Researcher: The target is a bacterial MoaD/ThiS family protein: MGGLRAGDRRAVSVTVAFPALFAERIGGVEAVELELEGETVGAALRALTDRHGELAPLVWRPEHELNPVMAVFLNGRQLRPEELTTPTRSGDQIQILSALEGG

The starting design is a 94-residue minibinder: SKSIEEYVKLLKKELKDGKIDPKKVKKLFKELFDVAAKSPDFKKDVKFLKKVYPEVFDPDGEASPSDFESLLLNFITLLDYKNAKKAAKKAKKQ

Modelled complex:
Amino acid sequence: MGGLRAGDRRAVSVTVAFPALFAERIGGVEAVELELEGETVGAALRALTDRHGELAPLVWRPEHELNPVMAVFLNGRQLRPEELTTPTRSGDQIQILSALEGG
Amino acid sequence: SKSIEEYVKLLKKELKDGKIDPKKVKKLFKELFDVAAKSPDFKKDVKFLKKVYPEVFDPDGEASPSDFESLLLNFITLLDYKNAKKAAKKAKKQ
């Protein structure tokens, strides 16, 4: 009786915040809002780098691996690379930080 | 010897070519990182980047074109960030 029905789709709105390190790459943009269809954190990051192709080599290593220089947070909790499969929800705040920036 | 900026320029040129020479690119990265390691500004970052890009820095490493591109862009992004901070400090002083 309850739960999702076949063919049910909903847009998920997430915010992705960039590290200050990226400012020169993206003209000072600090965050973007993405509309997704029931996607994971990893898929949100891919959508981001599809829109901002100049960021792809910073975020990803070859073959869809998160670059080890990157740290990804979901609502203040750091995700391990294997946790990028975590589903997103509307209002989620994703933050990307760089270990280079943290010194 | 060449400056950090001269090495970055050479690497950009090599990676723009349709045919990347991996041996030449690895040599350029080694030389760039040797120069950068002498600077207190870069020493820690260089050590970290070498650790996460063994495909580039190991003699037998098998770096793909995207490995080279990823490493170069991370280094340039760091360089640009450091330069922007220096310029901001100088502008405040005036």

Where do they meet?

Modeller: Every structure and outcome here is computed, not measured. The binder's third helix rests on target Pro68, Val69, Ala99 and Leu100, while its fourth runs across target Leu21, Arg25, Pro57 and Leu58. Binder Glu55 and Asp67 form salt bridges with target Arg61.

Researcher: Each candidate alters the incumbent, the best binder so far. What comes of lysine in place of Tyr81 and phenylalanine in place of Lys82?

Modeller: This candidate ranks far better and becomes the incumbent. On the fourth helix, Tyr81 lay against target Ala20 and Leu21; the lysine instead hydrogen-bonds to the backbone of target Ser98 and Leu100, and Phe82 meets target Gly102. The binder shifts, bringing its Asp41, Lys44 and Asp45 onto the target's C-terminal tail. Engaging that tail may explain the pair's gain.

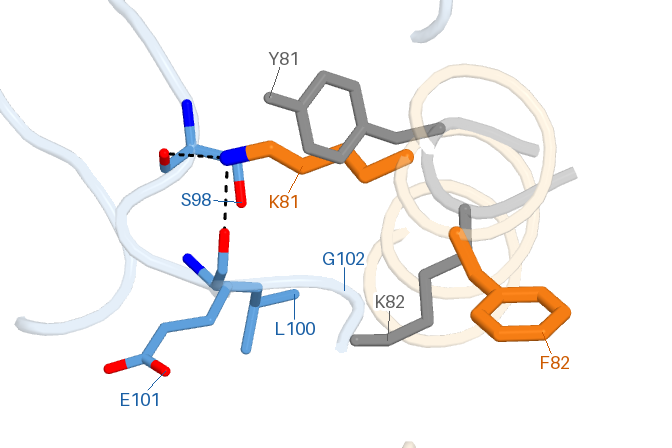
Lysine in place of Tyr81 and phenylalanine in place of Lys82 near target Ser98, Leu100 and Gly102, with the old binder overlaid on the new pose, old side chains gray, new ones orange and target residues blue. Here and below, any dashes link polar atoms that lie close in one sampled model; some don't hold up in repeat predictions, and the text doesn't count them.

Researcher: And aspartate in place of Ser66, with serine in place of Thr77?

Modeller: The ranking is essentially unchanged, so the incumbent stays. Either residue at binder position 66 touches target Pro57, and either at 77 only grazes target Leu21 and Ser98.

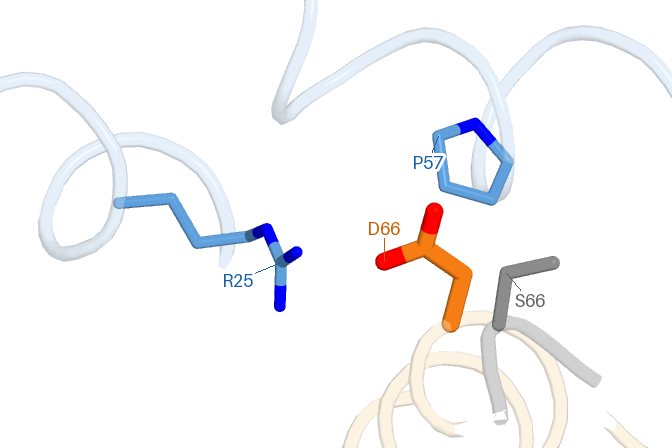
Aspartate in place of Ser66, with target Arg25 and Pro57.

Researcher: What about serine in place of Val52, glutamine in place of Glu55 and tryptophan in place of Leu78?

Modeller: They rank far worse, with no reliable placement of the binder. Val52 had covered target Pro68 and Val69, Glu55 paired with target Arg61, and Leu78 skimmed the tail. Lost nonpolar contact, lost charge or added bulk could each be responsible.

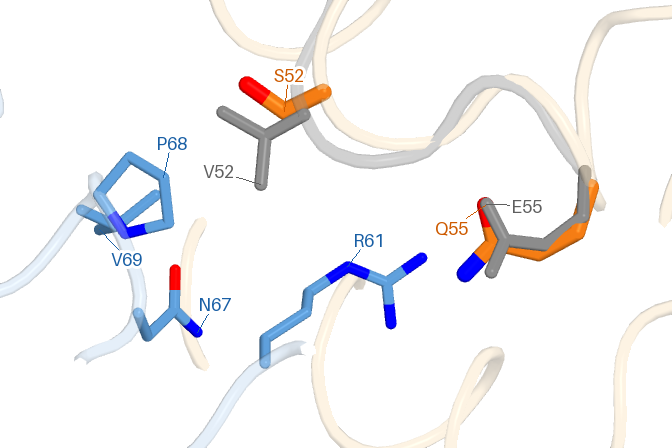
Serine in place of Val52 and glutamine in place of Glu55, overlaid on the earlier pose near target Arg61, Pro68 and Val69.

Researcher: Glutamate in place of Asp45, phenylalanine in place of Tyr53 and tyrosine in place of Ser66?

Modeller: These are predicted to destabilize the complex greatly, and the pose becomes uncertain. Binder Asp45 had hydrogen-bonded to the backbone of target Glu101 and Gly102, a spacing that longer glutamate may not fit. The other substitutions, beside target Arg61 and Pro57, could also contribute.

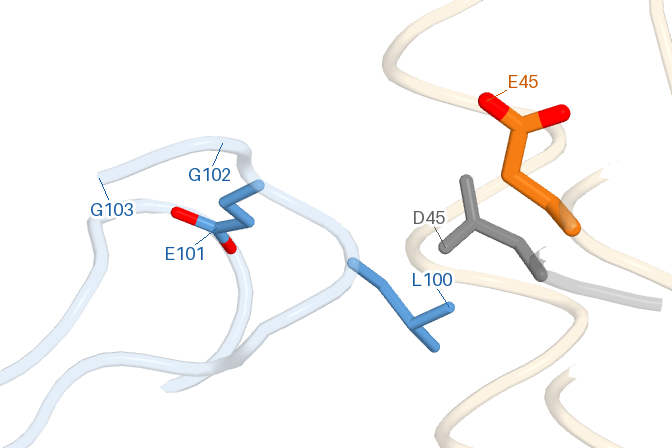
Glutamate in place of Asp45, with target Leu100 through Gly103.

Researcher: How do threonine in place of Asp45, phenylalanine in place of Leu73 and alanine in place of Lys81 fare?

Modeller: Together they rank much worse. Binder Phe73 adds contact with target Phe22, but the hydrogen bonds from positions 45 and 81 to the tail's backbone disappear, which plausibly matters more.

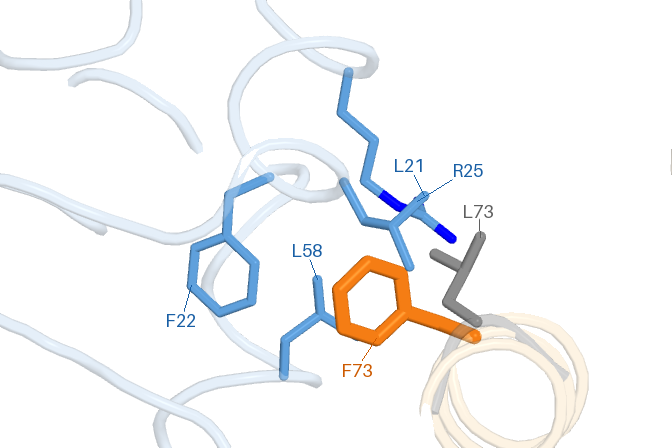
Phenylalanine in place of Leu73, among target Leu21, Phe22, Arg25 and Leu58.

Researcher: Tryptophan in place of Tyr53, plus tyrosine in place of Lys81?

Modeller: A large destabilization is predicted. Tryptophan keeps the contact with target Arg61, but the restored Tyr81 returns to target Leu21 and gives up the lysine's hydrogen bonds. Binder Lys44 also loses its salt bridge to target Glu101, again suggesting that the tail matters.

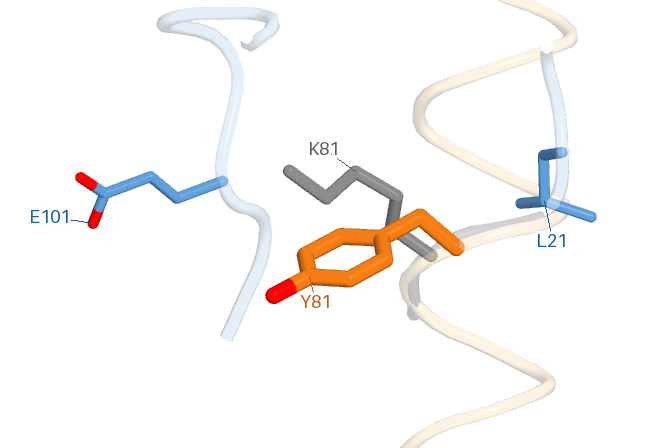
Tyrosine in place of Lys81 near target Leu21 and Glu101, with the old binder overlaid on the new pose.

Researcher: What about phenylalanine in place of Asn74, serine in place of Thr77 and alanine in place of Leu78?

Modeller: The candidate ranks better, and all three carry forward. Asn74 touched only target Val69; the ring also reaches target Phe22, Leu58, Asn67, Met70 and Leu100, a mostly hydrophobic patch suited to an aromatic side chain. Ser77 hydrogen-bonds to target Ser98, and Ala78 settles against target Leu100. Filling the patch probably helps, though its effect is not isolated.

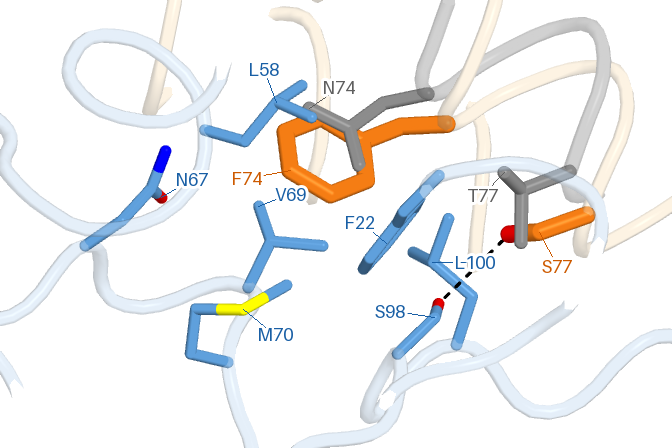
Phenylalanine in place of Asn74 and serine in place of Thr77, with target Phe22, Leu58, Val69, Met70 and Ser98.

Researcher: Arginine in place of Phe48, with aspartate in place of Ser66?

Modeller: This pair is predicted to stabilize the complex, giving a new incumbent. On the third helix, Phe48 lay against target Pro68, Val69 and Leu100. Arginine retains the valine contact and hydrogen-bonds to the backbone of target Pro68 and Ala99, which a phenyl ring cannot do. Asp66 still touches target Pro57 and appeared earlier in a neutral pair, so arginine is the likelier contributor.

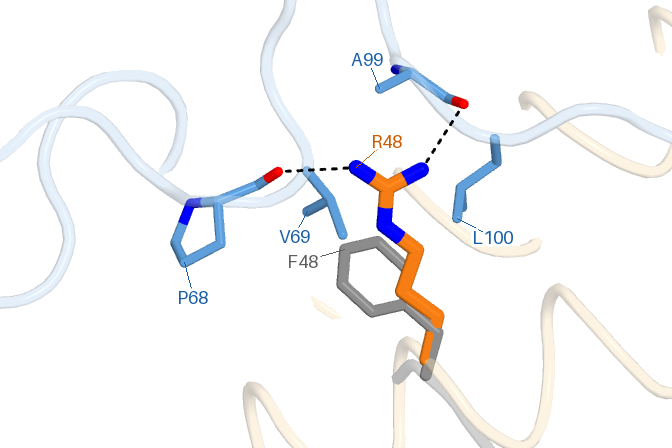
Arginine in place of Phe48, with target Pro68, Val69, Ala99 and Leu100.

Researcher: And arginine in place of Lys44, with lysine in place of Ala78?

Modeller: That ranks worse. Arg44 finds no lasting partner. Lys78 reaches the backbone of target Glu101, but binder Asp41 and Asp45 lose their hydrogen bonds to the tail, so the longer side chain may disturb a better arrangement.

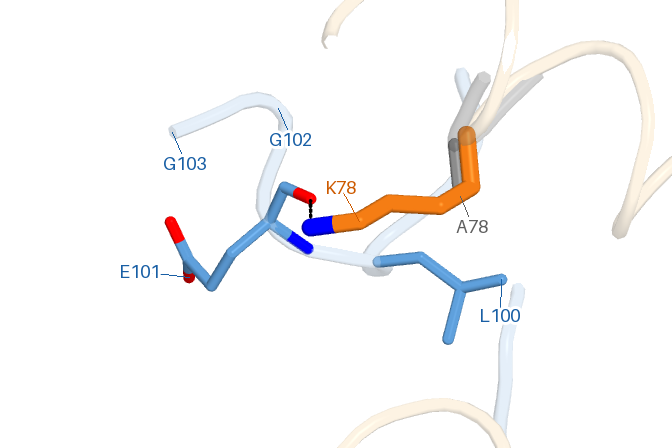
Lysine in place of Ala78, with target Leu100 through Gly103.

Researcher: Aspartate in place of Glu55 and phenylalanine in place of Leu73?

Modeller: The result is about level, and neither is kept. The shorter acid loses its salt bridge to target Arg61. Binder Phe73 gains contact with target Phe22 while binder Phe74 loses it, perhaps an even trade.

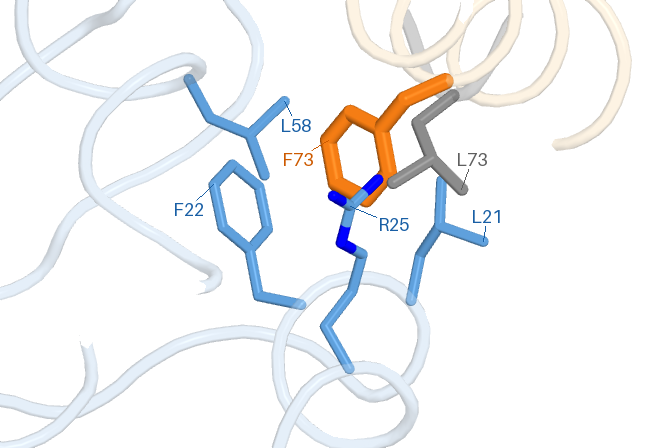
Phenylalanine in place of Leu73, beside target Leu21, Phe22, Arg25 and Leu58.

Researcher: What follows from tyrosine in place of Asp45, tryptophan in place of Arg48 and isoleucine in place of Asp66?

Modeller: The complex is predicted to be much less stable. Both rings touch the target, but the hydrogen bonds that Asp45 and Arg48 made to its backbone are gone. Ile66 simply keeps the contact with target Pro57. Bulk seems a poor replacement for those polar links.

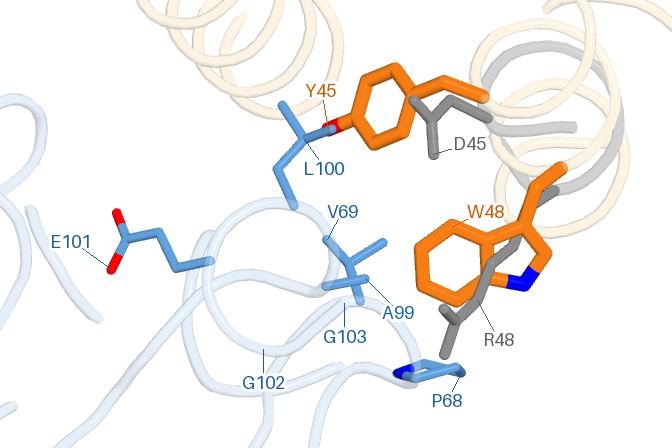
Tryptophan in place of Arg48 and tyrosine in place of Asp45, with target Pro68, Val69 and Ala99 through Gly103.

Researcher: Glutamate in place of Asp66, with leucine in place of Lys85?

Modeller: This candidate ranks far worse. Leucine cannot reproduce the lysine's hydrogen bond to the backbone of target Glu101. Glu66 reaches target Arg61, but the binder shifts and its Glu55 loses that partner. Either substitution could be responsible.

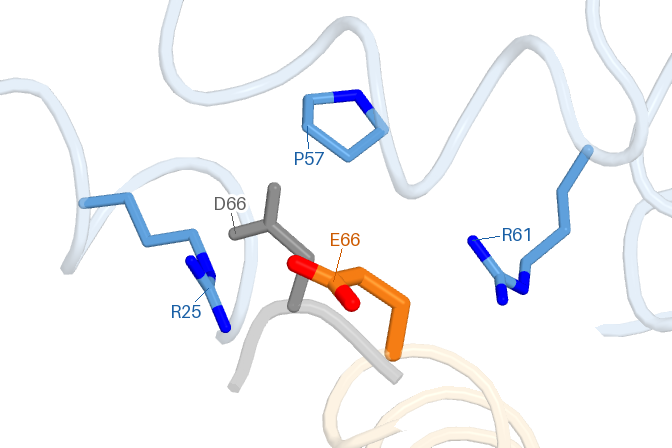
Glutamate in place of Asp66, with target Arg25, Pro57 and Arg61.

Researcher: How about leucine in place of Phe82 and phenylalanine in place of Lys85?

Modeller: They rank much worse too. The old residues contacted target Gly102 and Glu101, respectively, but without a dependable new pose, a loosened tail is only a guess.

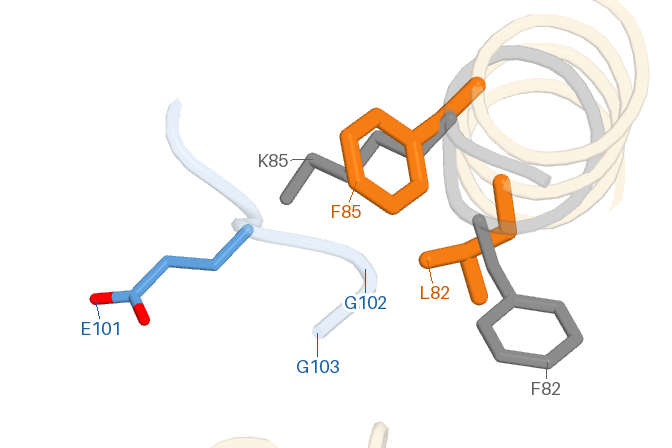
Leucine in place of Phe82 and phenylalanine in place of Lys85, overlaid on the earlier pose near target Glu101 through Gly103.

Researcher: Alanine in place of Asp45 and methionine in place of Glu69?

Modeller: The prediction is a strong destabilization. Alanine's side chain cannot hydrogen-bond to the tail, and methionine touches target Arg25 without the glutamate's salt bridge. Two polar anchors vanish together, so their costs cannot be separated.

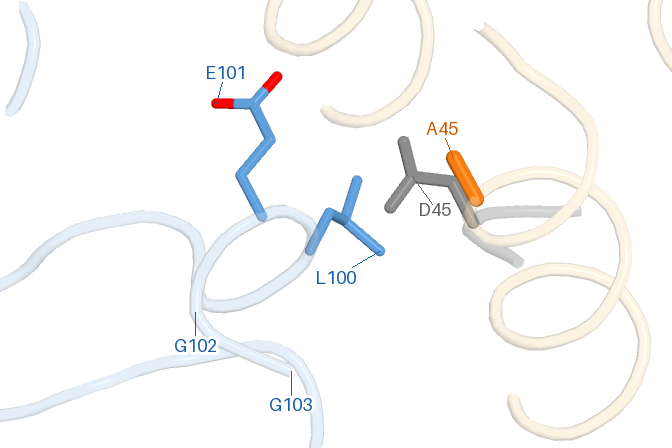
Alanine in place of Asp45, with target Leu100 through Gly103.

Researcher: Phenylalanine in place of Leu73, now with methionine in place of Phe74?

Modeller: It ranks worse than the incumbent. Methionine keeps part of the patch but misses target Phe22, Leu58 and Asn67. Binder Phe73 reaches target Phe22, as it did in a neutral candidate, so losing the ring at 74 is the likelier cause.

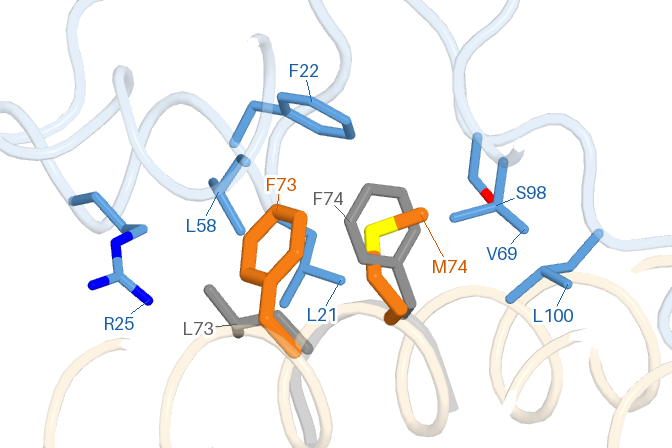
Methionine in place of Phe74 and phenylalanine in place of Leu73, with target Leu21, Phe22, Leu58 and Val69.

Researcher: What of tyrosine in place of Asp41 and isoleucine in place of Ser77?

Modeller: They are predicted to destabilize the complex greatly. In a binder loop, Tyr41 preserves the backbone hydrogen bond with target Gly103. Ile77 touches target Leu21 and Phe22 but forfeits the hydrogen bond to target Ser98. That loss may matter, although the contacts do not clearly explain so large a drop.

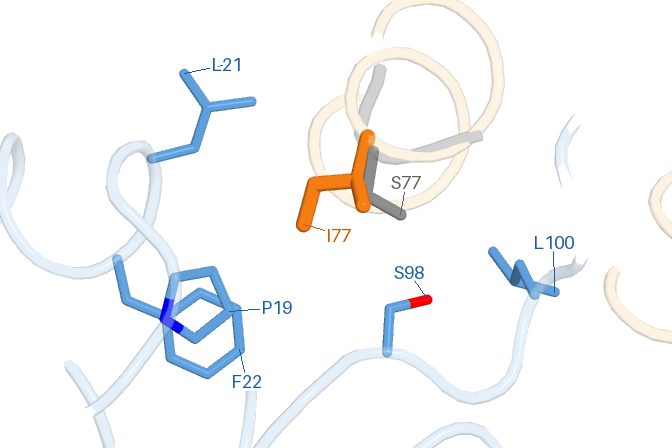
Isoleucine in place of Ser77, with target Leu21, Phe22 and Ser98.

Researcher: And threonine in place of Asp45, with asparagine in place of Phe74?

Modeller: The pair ranks far worse. Threonine bonds to the backbone of target Glu101 but not Gly102, while the small, polar asparagine only brushes the hydrophobic patch. Binder Ser77 also loses its bond to target Ser98.

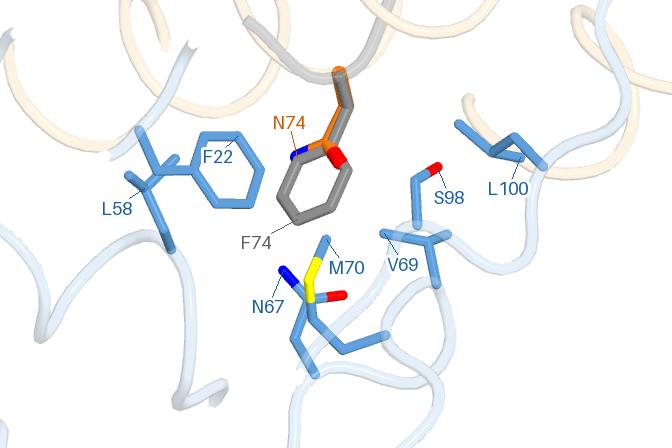
Asparagine in place of Phe74, with target Phe22, Leu58, Val69, Met70 and Leu100.

Researcher: Which design is best overall?

Modeller: The incumbent carrying Arg48, Asp66, Phe74, Ser77, Ala78, Lys81 and Phe82, which ranks far better than the start and has a confidently predicted interface: SKSIEEYVKLLKKELKDGKIDPKKVKKLFKELFDVAAKSPDFKKDVKRLKKVYPEVFDPDGEASPDDFESLLLFFISALDKFNAKKAAKKAKKQ

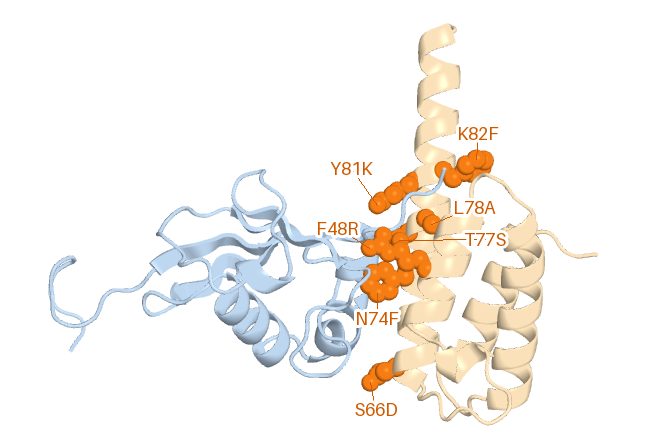
The final complex, with the target pale blue, the binder pale orange and side chains that differ from the start as orange spheres.

Researcher: What does this target want from a binder?

Modeller: The predictions favor hydrogen bonds along the backbone of the target's tail, from a short acid at binder position 45 and long basic donors at 48, 81 and 85. They also favor an aromatic ring at 74 for the hydrophobic patch, a small hydroxyl-bearing residue at 77, a small side chain at 78 and phenylalanine at 82 against target Gly102. Binder acids complement target Arg25 and Arg61, although the bridge from Glu55 appears dispensable.

They disfavor trading those polar anchors for hydrophobic bulk or removing the ring at 74, and every candidate that replaces Asp45 ranks far worse. Because the substitutions come in groups, each positional preference remains an inference.